The starting design is a 63-residue minibinder that lays its first and third helices against excinuclease ABC subunit C from the Parcubacteria group, or possibly a single domain of that protein. All structures and binding effects described here are computed, and none is measured.

The target sequence is: MWWGGGIIEIFTYIIQSLNNETFYTGISNSPSKRVTEHNRGKLSYTAVRRPWKLVYKKRHNSYGEVRKHEKLLKKKNKKYKKYLAEKWAASSVG

The starting binder sequence is: QPEKDAIITRMMKIAAAIASKLSPREFRRTIRLIARAGRRRAGLSDKEIQDFLNFADDVLAQQ

Here is the predicted structure of the unmutated complex.
Amino acid sequence: MWWGGGIIEIFTYIIQSLNNETFYTGISNSPSKRVTEHNRGKLSYTAVRRPWKLVYKKRHNSYGEVRKHEKLLKKKNKKYKKYLAEKWAASSVG
Amino acid sequence: QPEKDAIITRMMKIAAAIASKLSPREFRRTIRLIARAGRRRAGLSDKEIQDFLNFADDVLAQQ
């Protein structure tokens, strides 16, 4: 049985509150499923700012890469995250 | 901390590989054992453990 030969998918993602400009950054194998859980109130921090929409995701193939990117995104301000969301939406239209 | 990142990636690969081979109850039990070993043997932080557990939950939900 091999343990290290497969490729995993794990994402950094950003959600934006539809009630205000608050952003939340996380890591998930399935960002869309995670957004549904946030909108159902699973985490108290995000529950009080519901509803949320997914505004950015990026695929990574290792925990090191996804965690490094998560740390970077968490240091960015709201202006950067709004820009990133706009660029992601534009590149996703197709 | 490249060593810990590699361990977590390996733990995630194991979770993905075994998800279709175990019942949900057996899978959750095995995931808890893997997480405990990661904390004890590799010193993984609460954040790292939670990231692994969340990943495993996502994998199970896709079965």

On the binder's first helix, Met12 rests against target Ile8, Ile10 and Tyr63, while Thr9 and Lys13 hydrogen-bond to the backbone of target Tyr63 and Gly6, respectively. On its third helix, Lys47 forms a salt bridge with target Glu70, Asp51 hydrogen-bonds to target Tyr63, and Phe55 lies against target Ile8 and Asn29. Further along, binder Asp58 meets a polar patch that includes target Ser28, Arg34 and Glu37. Each variant is made from the running best, initially this design, and compared with it.

If Ile14Val, Asp51Glu and Phe55Asn are made, the binder is predicted to bind far worse. No reliable pose emerges, so only the original contacts can be interpreted. Binder Ile14 touches target Trp3, Asp51 bonds to target Tyr63, and Phe55 covers target Ile8. Replacing that ring with a small amide plausibly removes hydrophobic burial, although the edits cannot be separated.

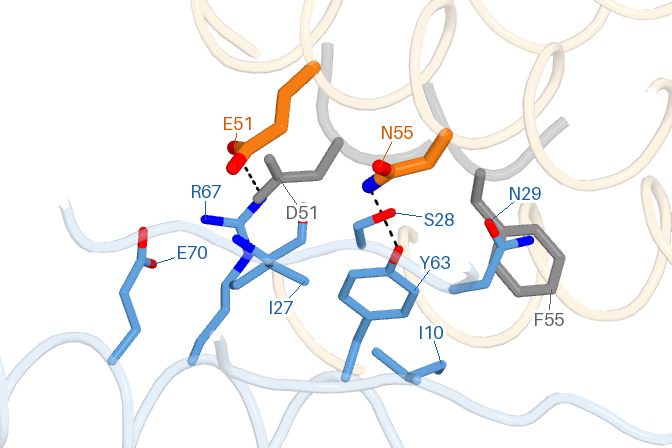
Asp51Glu and Phe55Asn near target Ile10, Asn29 and Tyr63, with old side chains in gray, new ones in orange and target residues in blue. Throughout, dashed lines are the polar contacts of just the one model drawn; the discussion ignores those that don't recur across predictions.

The variant with Lys47Ile and Glu48Phe shows a large decrease in predicted affinity. Its placement on the target is uncertain. Isoleucine cannot form the salt bridge that binder Lys47 makes with target Glu70, and phenylalanine puts a rigid ring where Glu48 meets target Tyr63. Either could be responsible.

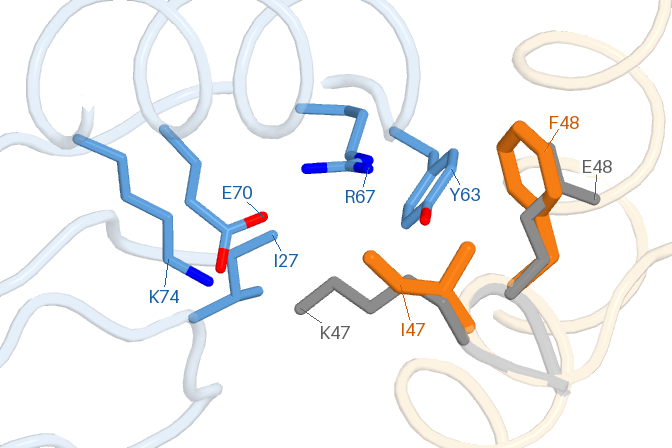
Lys47Ile and Glu48Phe, laid onto the earlier pose, near target Tyr63, Arg67 and Glu70.

Glu48Lys with Ala61Ile is best summed up as much worse in predicted binding. Binder Lys48 still touches target Tyr63, and Ile61 reaches target Glu37 where alanine only grazed target Lys33. Binder Asp5 gains contact with Tyr63, but Lys47 loses its salt bridge to target Glu70. A new positive charge next to Lys47 may disturb that pairing.

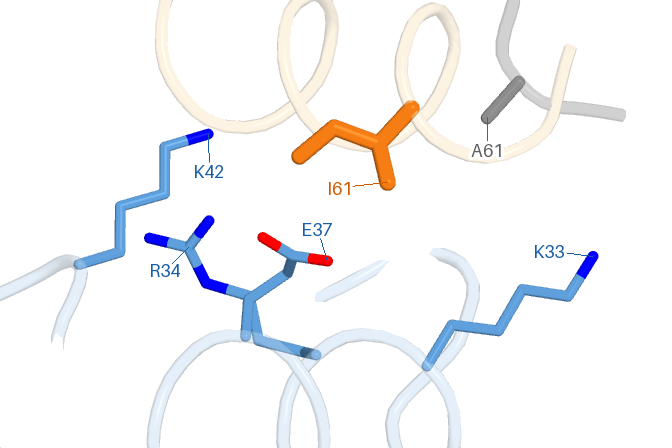
Ala61Ile near target Lys33, Arg34 and Glu37.

The predicted outcome for Arg10His with Asp51Pro is a large loss. The complex cannot be modelled with confidence. Binder Arg10 only brushes target Trp3, so suspicion falls on the proline, which cannot reproduce the hydrogen bond from Asp51 to target Tyr63 and tends to distort a helix.

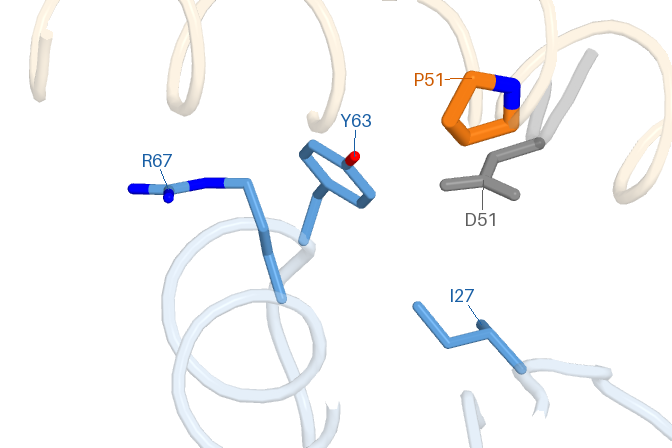
Asp51Pro near target Ile27, Tyr63 and Arg67.

If Phe55Tyr and Val59Ser are made, the binder is predicted to bind better. The ring at binder position 55 trades target Ile8 for Ile10 and stays against target Asn29, with which it gains a hydrogen bond involving the backbone. Binder Ser59 also bonds to Asn29, which valine hardly reached, while Asp58 loses its bond to that residue's backbone. A small hydroxyl plausibly suits the asparagine's amide better than a hydrocarbon branch does. This variant becomes the running best.

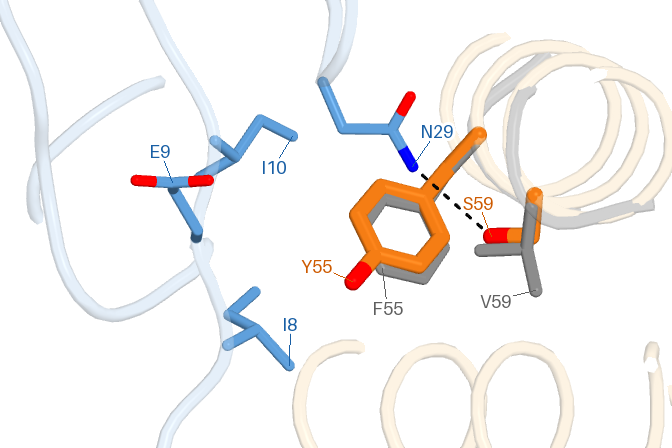
Phe55Tyr and Val59Ser near target Ile8, Ile10 and Asn29.

The variant with Lys47Trp and Asp57Asn has sharply decreased predicted affinity. It yields no dependable pose. Both edits remove a charge from the binder's third helix, where Lys47 pairs with target Glu70 and Asp57 with target Lys33, and neither neutral replacement can form a salt bridge.

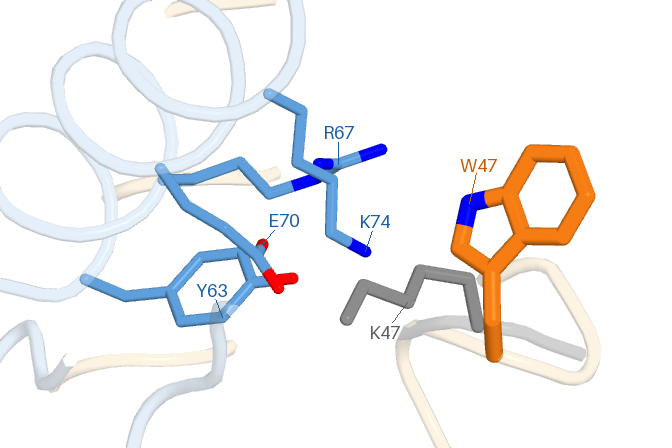
Lys47Trp, laid onto the earlier pose, near target Arg67, Glu70 and Lys74.

In short, Asp51Glu with Ala61Asp is predicted to be far worse. Locally, both look acceptable: binder Glu51 keeps the bond to target Tyr63 and reaches target Ile27, and Asp61 turns a simple contact with target Lys33 into a salt bridge. However, binder Lys47 loses target Arg67 and Glu70, and Glu48 leaves Tyr63. The longer acid may displace this end of the helix, at a cost the new contacts do not repay.

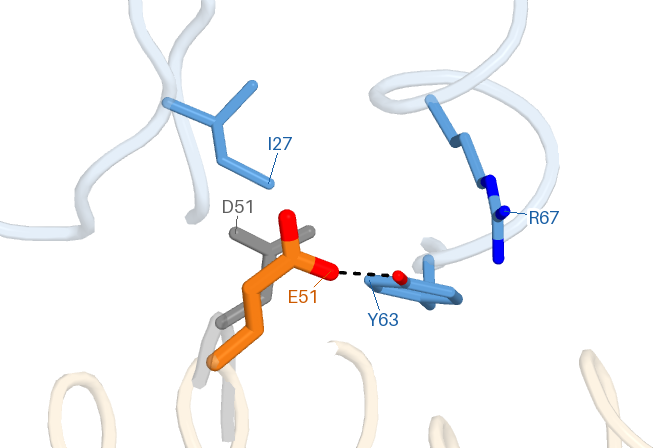
Asp51Glu near target Ile27, Tyr63 and Arg67.

For Ile8Thr, Tyr55Thr and Gln62Asn together, the computed outcome is a large loss. No clear binding arrangement is found. Binder Gln62 is marginal in the running best, but the binder's Ile8 rests on target Tyr63 and its Tyr55 on target Ile10 and Asn29. Small, polar threonines probably cover these surfaces poorly.

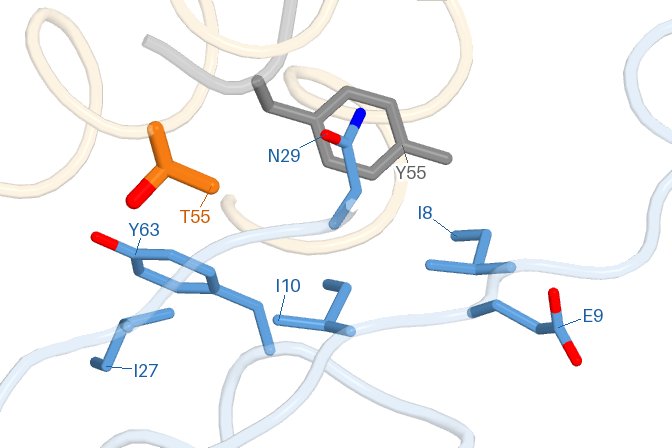
Tyr55Thr near target Ile8, Ile10 and Asn29.

With Met12Phe, Lys47Gln and Tyr55Leu, the binder is expected to bind far worse. The pose is unresolved, and there are several possible causes. A rigid ring replaces the flexible binder Met12 among target Ile8, Ile10 and Tyr63, glutamine lacks the charge that pairs with target Glu70, and leucine removes the aromatic face beside target Asn29.

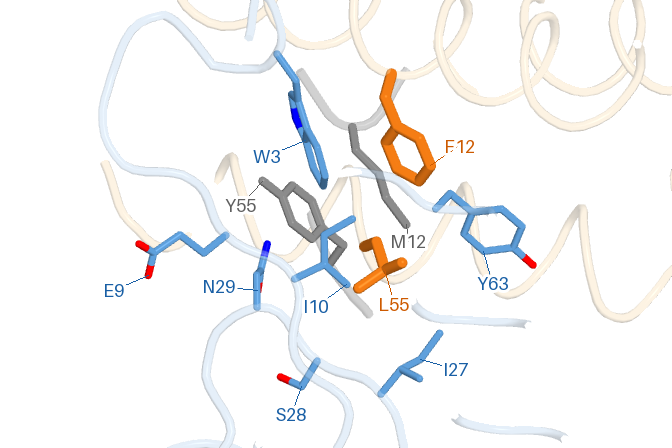
Tyr55Leu and Met12Phe near target Ile10, Asn29 and Tyr63.

The variant carrying Thr9Val and Lys47Trp falls far below the running best in predicted affinity. It cannot be placed reliably. Valine matches the shape of binder Thr9, which bonds to the backbone of target Tyr63, but has no hydroxyl. Tryptophan again removes the partner of target Glu70, so polar anchoring may be weakened on both helices.

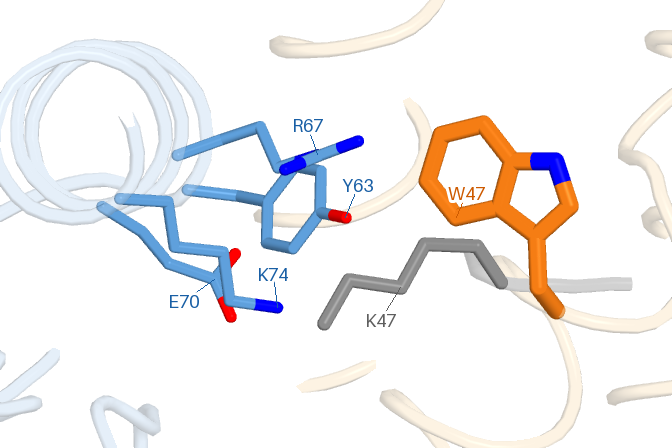
Lys47Trp, laid onto the earlier pose, beside target Tyr63, Arg67 and Glu70.

In a word, the prediction for Glu48Asp, Asp57Trp and Asp58Met is better. The shorter binder Asp48 keeps its contact with target Tyr63 and adds a hydrogen bond to it. Binder Met58 gives up aspartate's bond to target Ser28 and salt bridges to Lys33 and Arg34, and instead lies along target Asn29, Ser30, Lys33 and Arg34. Binder Trp57 loses the bridge to Lys33 and finds no stable partner. Removing both acids may relieve repulsion from target Glu37, while methionine can nestle against the hydrocarbon stems of the basic residues. All three edits pass into the running best.

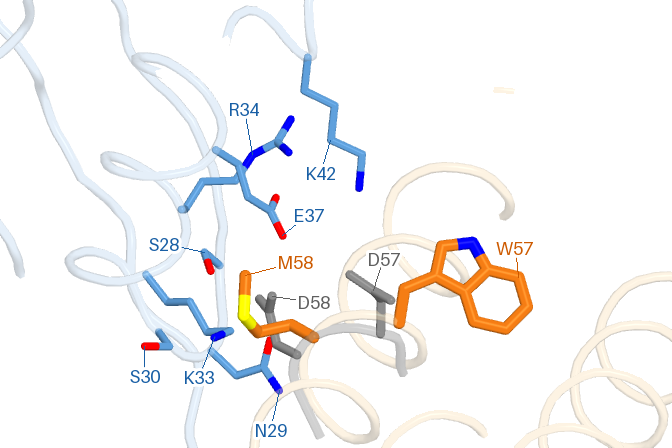
Asp58Met and Asp57Trp near target Asn29, Lys33, Arg34 and Glu37.

The predicted outcome for Thr9Asn, Ala16Lys and Met58Asp is a loss. Binder Asn9 keeps target Ser62 and the backbone bond to Tyr63 but no longer touches target Ile8. Binder Lys16 bonds to the backbone of target Ile7, where alanine had no lasting contact. Binder Asp58 regains its links to target Ser28 and Arg34 but again sits near Glu37, and binder Tyr55 slips off target Ile10. The added polar bonds apparently fail to offset the lost packing.

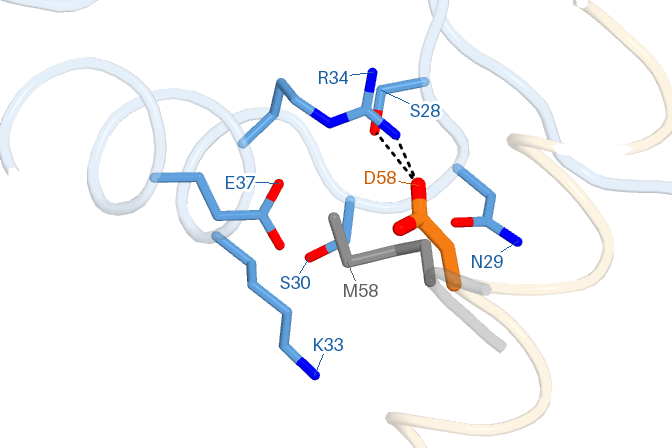
Met58Asp near target Ser28, Arg34 and Glu37.

If Tyr55Phe and Ser59Val are made, predicted binding becomes far worse. Binder Phe55 stays with target Asn29 but lacks tyrosine's contact with target Ile10, and Val59 cannot keep serine's hydrogen bond to Asn29. On the first helix, binder Thr9 loses target Ile8 and Lys13 loses target Gly6. Undoing this pair of earlier edits seems to loosen both helices.

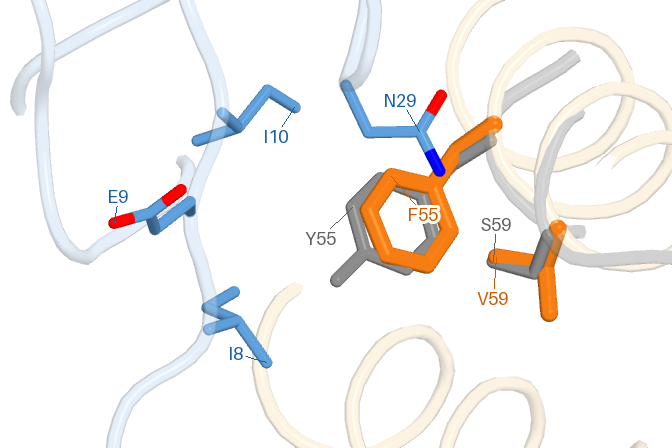
Tyr55Phe and Ser59Val near target Ile8, Ile10 and Asn29.

The variant with only Thr9Asn and Met58Asp has decreased predicted affinity. Binder Asn9 again lacks the contact with target Ile8, and Asp58 exchanges methionine's broad packing for links to target Ser28 and Arg34, close to the like-charged Glu37. Binder Asn54 gains contact with Arg34, while Asp48 rests less closely on target Tyr63. The pair is thus unfavorable even without Ala16Lys, though the share of each edit remains unknown.

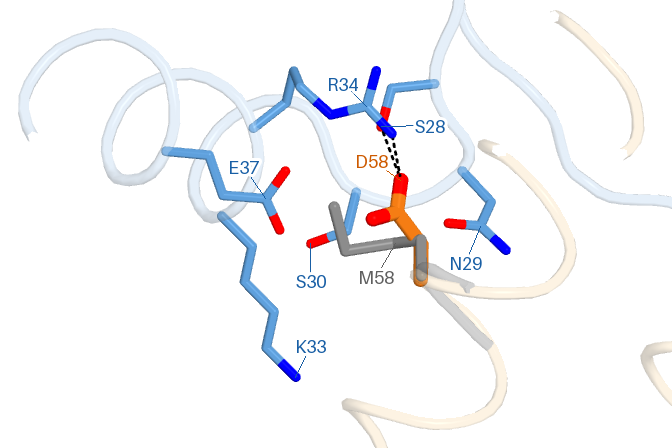
Met58Asp among target Asn29, Ser30, Lys33 and Arg34.

Asp48Met with Tyr55Met can be summed up as worse in predicted binding. Binder Met48 touches target Tyr63 but loses aspartate's hydrogen bond. Binder Met55 keeps tyrosine's partners and extends to target Ile27 and Ser28, yet binder Thr9 and Met12 both lose target Ile8. A flexible chain may reach further than a ring while supporting the interface less well.

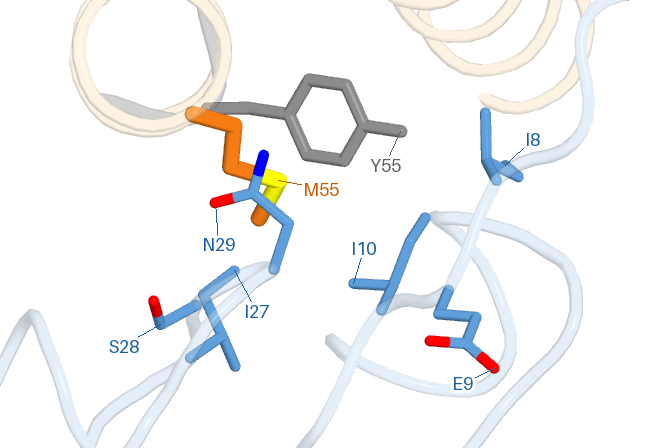
Tyr55Met near target Ile10, Ile27, Ser28 and Asn29.

Relative to the running best, the computed outcome for Lys47Trp with Met58Ser is a large loss. No trustworthy pose is obtained. Tryptophan again leaves target Glu70 without its binder lysine, and serine is probably too short to span the surface from target Asn29 to Arg34 as Met58 does.

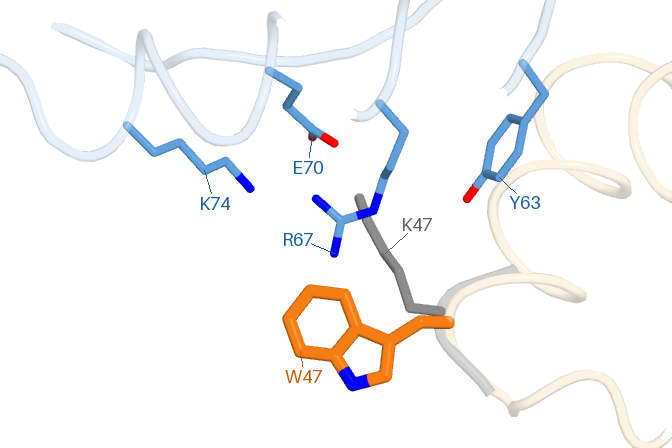
Lys47Trp, laid onto the earlier pose, among target Tyr63, Arg67, Glu70 and Lys74.

If Ile8Val and Tyr55Phe are made, the binder is predicted to bind better. Binder Val8 retains isoleucine's contact with target Tyr63. Binder Phe55 keeps target Ile10 and Asn29, including the backbone hydrogen bond, and adds target Ile8. The tyrosine hydroxyl therefore appears dispensable, which suggests that losing Ser59 mattered when Tyr55Phe was paired with Ser59Val. The present gain cannot be assigned to either edit alone, and both enter the running best.

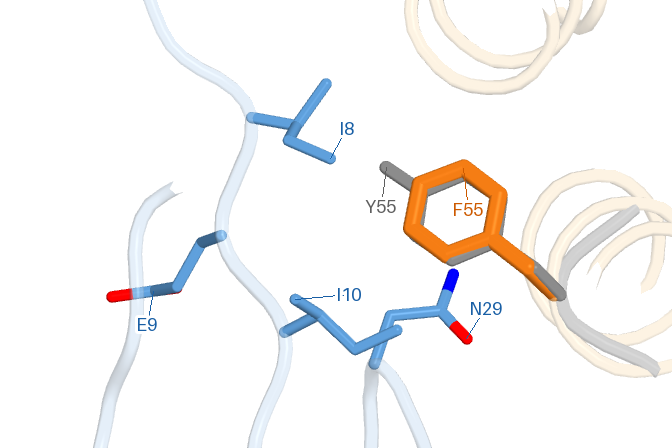
Tyr55Phe near target Ile8, Ile10 and Asn29.

The variant with Lys47Arg and Met58Trp shows greatly decreased predicted affinity. Binder Arg47 preserves lysine's contacts, including the bridge to target Glu70, and binder Asp51 even gains a bridge to target Arg67 and contact with Ile27. Binder Trp58 keeps target Asn29 and Lys33 but loses Ser30 and Arg34, and binder Gln62 leaves Lys33. The rigid indole may fit this surface poorly, but the contacts do not fully explain so large a drop.

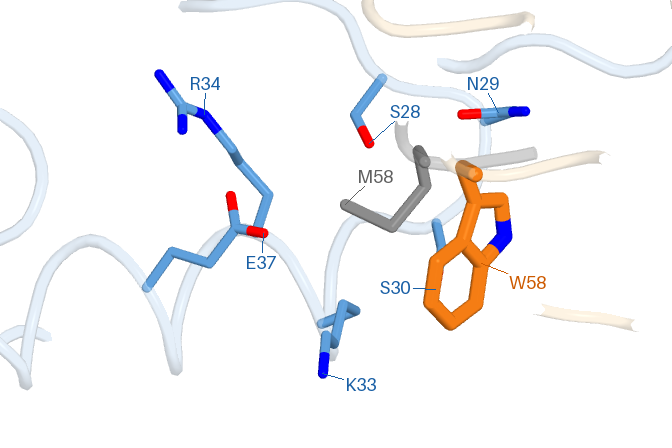
Met58Trp near target Asn29, Ser30, Lys33 and Arg34.

Put briefly, Val8Ala with Thr9Pro is predicted to be far worse. The binder's position is left uncertain. Alanine offers target Tyr63 less surface than valine does, while proline removes the hydroxyl of binder Thr9, which sits by target Ser62 and the Tyr63 backbone, and may kink the first helix.

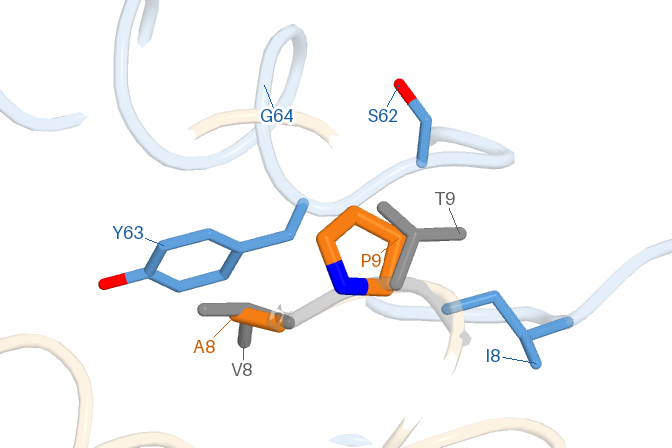
Thr9Pro and Val8Ala, laid onto the earlier pose, near target Ser62, Tyr63 and Gly64.

The best design overall carries Ile8Val, Glu48Asp, Asp57Trp, Asp58Met and Val59Ser, with position 55 returned to phenylalanine. It is predicted to bind far better than the starting design, and its interface is modelled with confidence.

Its sequence is: QPEKDAIVTRMMKIAAAIASKLSPREFRRTIRLIARAGRRRAGLSDKDIQDFLNFAWMSLAQQ

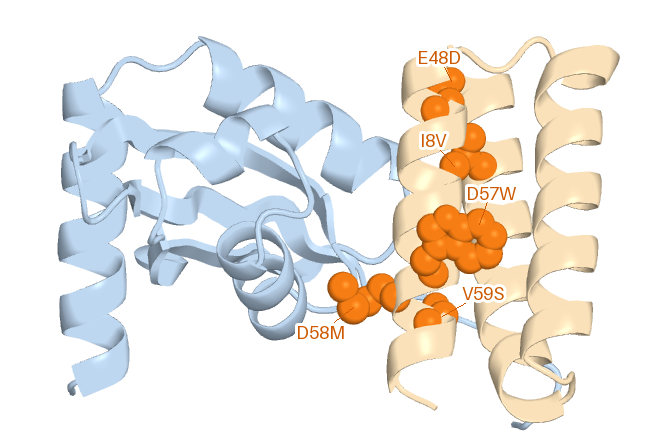
The whole final complex, with the target in pale blue, the binder in pale orange and the side chains that differ from the start as orange spheres.

Because the edits come in groups, what this target wants is inferred from recurring patterns. The predictions favor covering target Ile8, Ile10 and Tyr63 with hydrophobic side chains: valine at binder position 8, methionine at 12 and an aromatic ring at 55. They favor short hydrogen-bonding residues around that patch, with binder Thr9 at the backbone of target Tyr63, Asp48 and Asp51 also engaging that tyrosine, and Ser59 at target Asn29. Binder Lys13 holds the backbone of target Gly6, though it is never varied. At the ends of the third helix's contact surface, the predictions favor Lys47 opposite target Glu70 and a flexible, neutral methionine at 58 along target Lys33 and Arg34.

The predictions disfavor variants that put proline in either contacting helix, remove the ring at binder position 55, lengthen Asp51, or replace Met58 with an acidic, tiny or bulky residue. Every variant that replaces Lys47 is predicted to bind far worse, even the one with arginine. A new salt bridge or hydrogen bond is no assurance of a predicted gain, particularly when established contacts are lost elsewhere.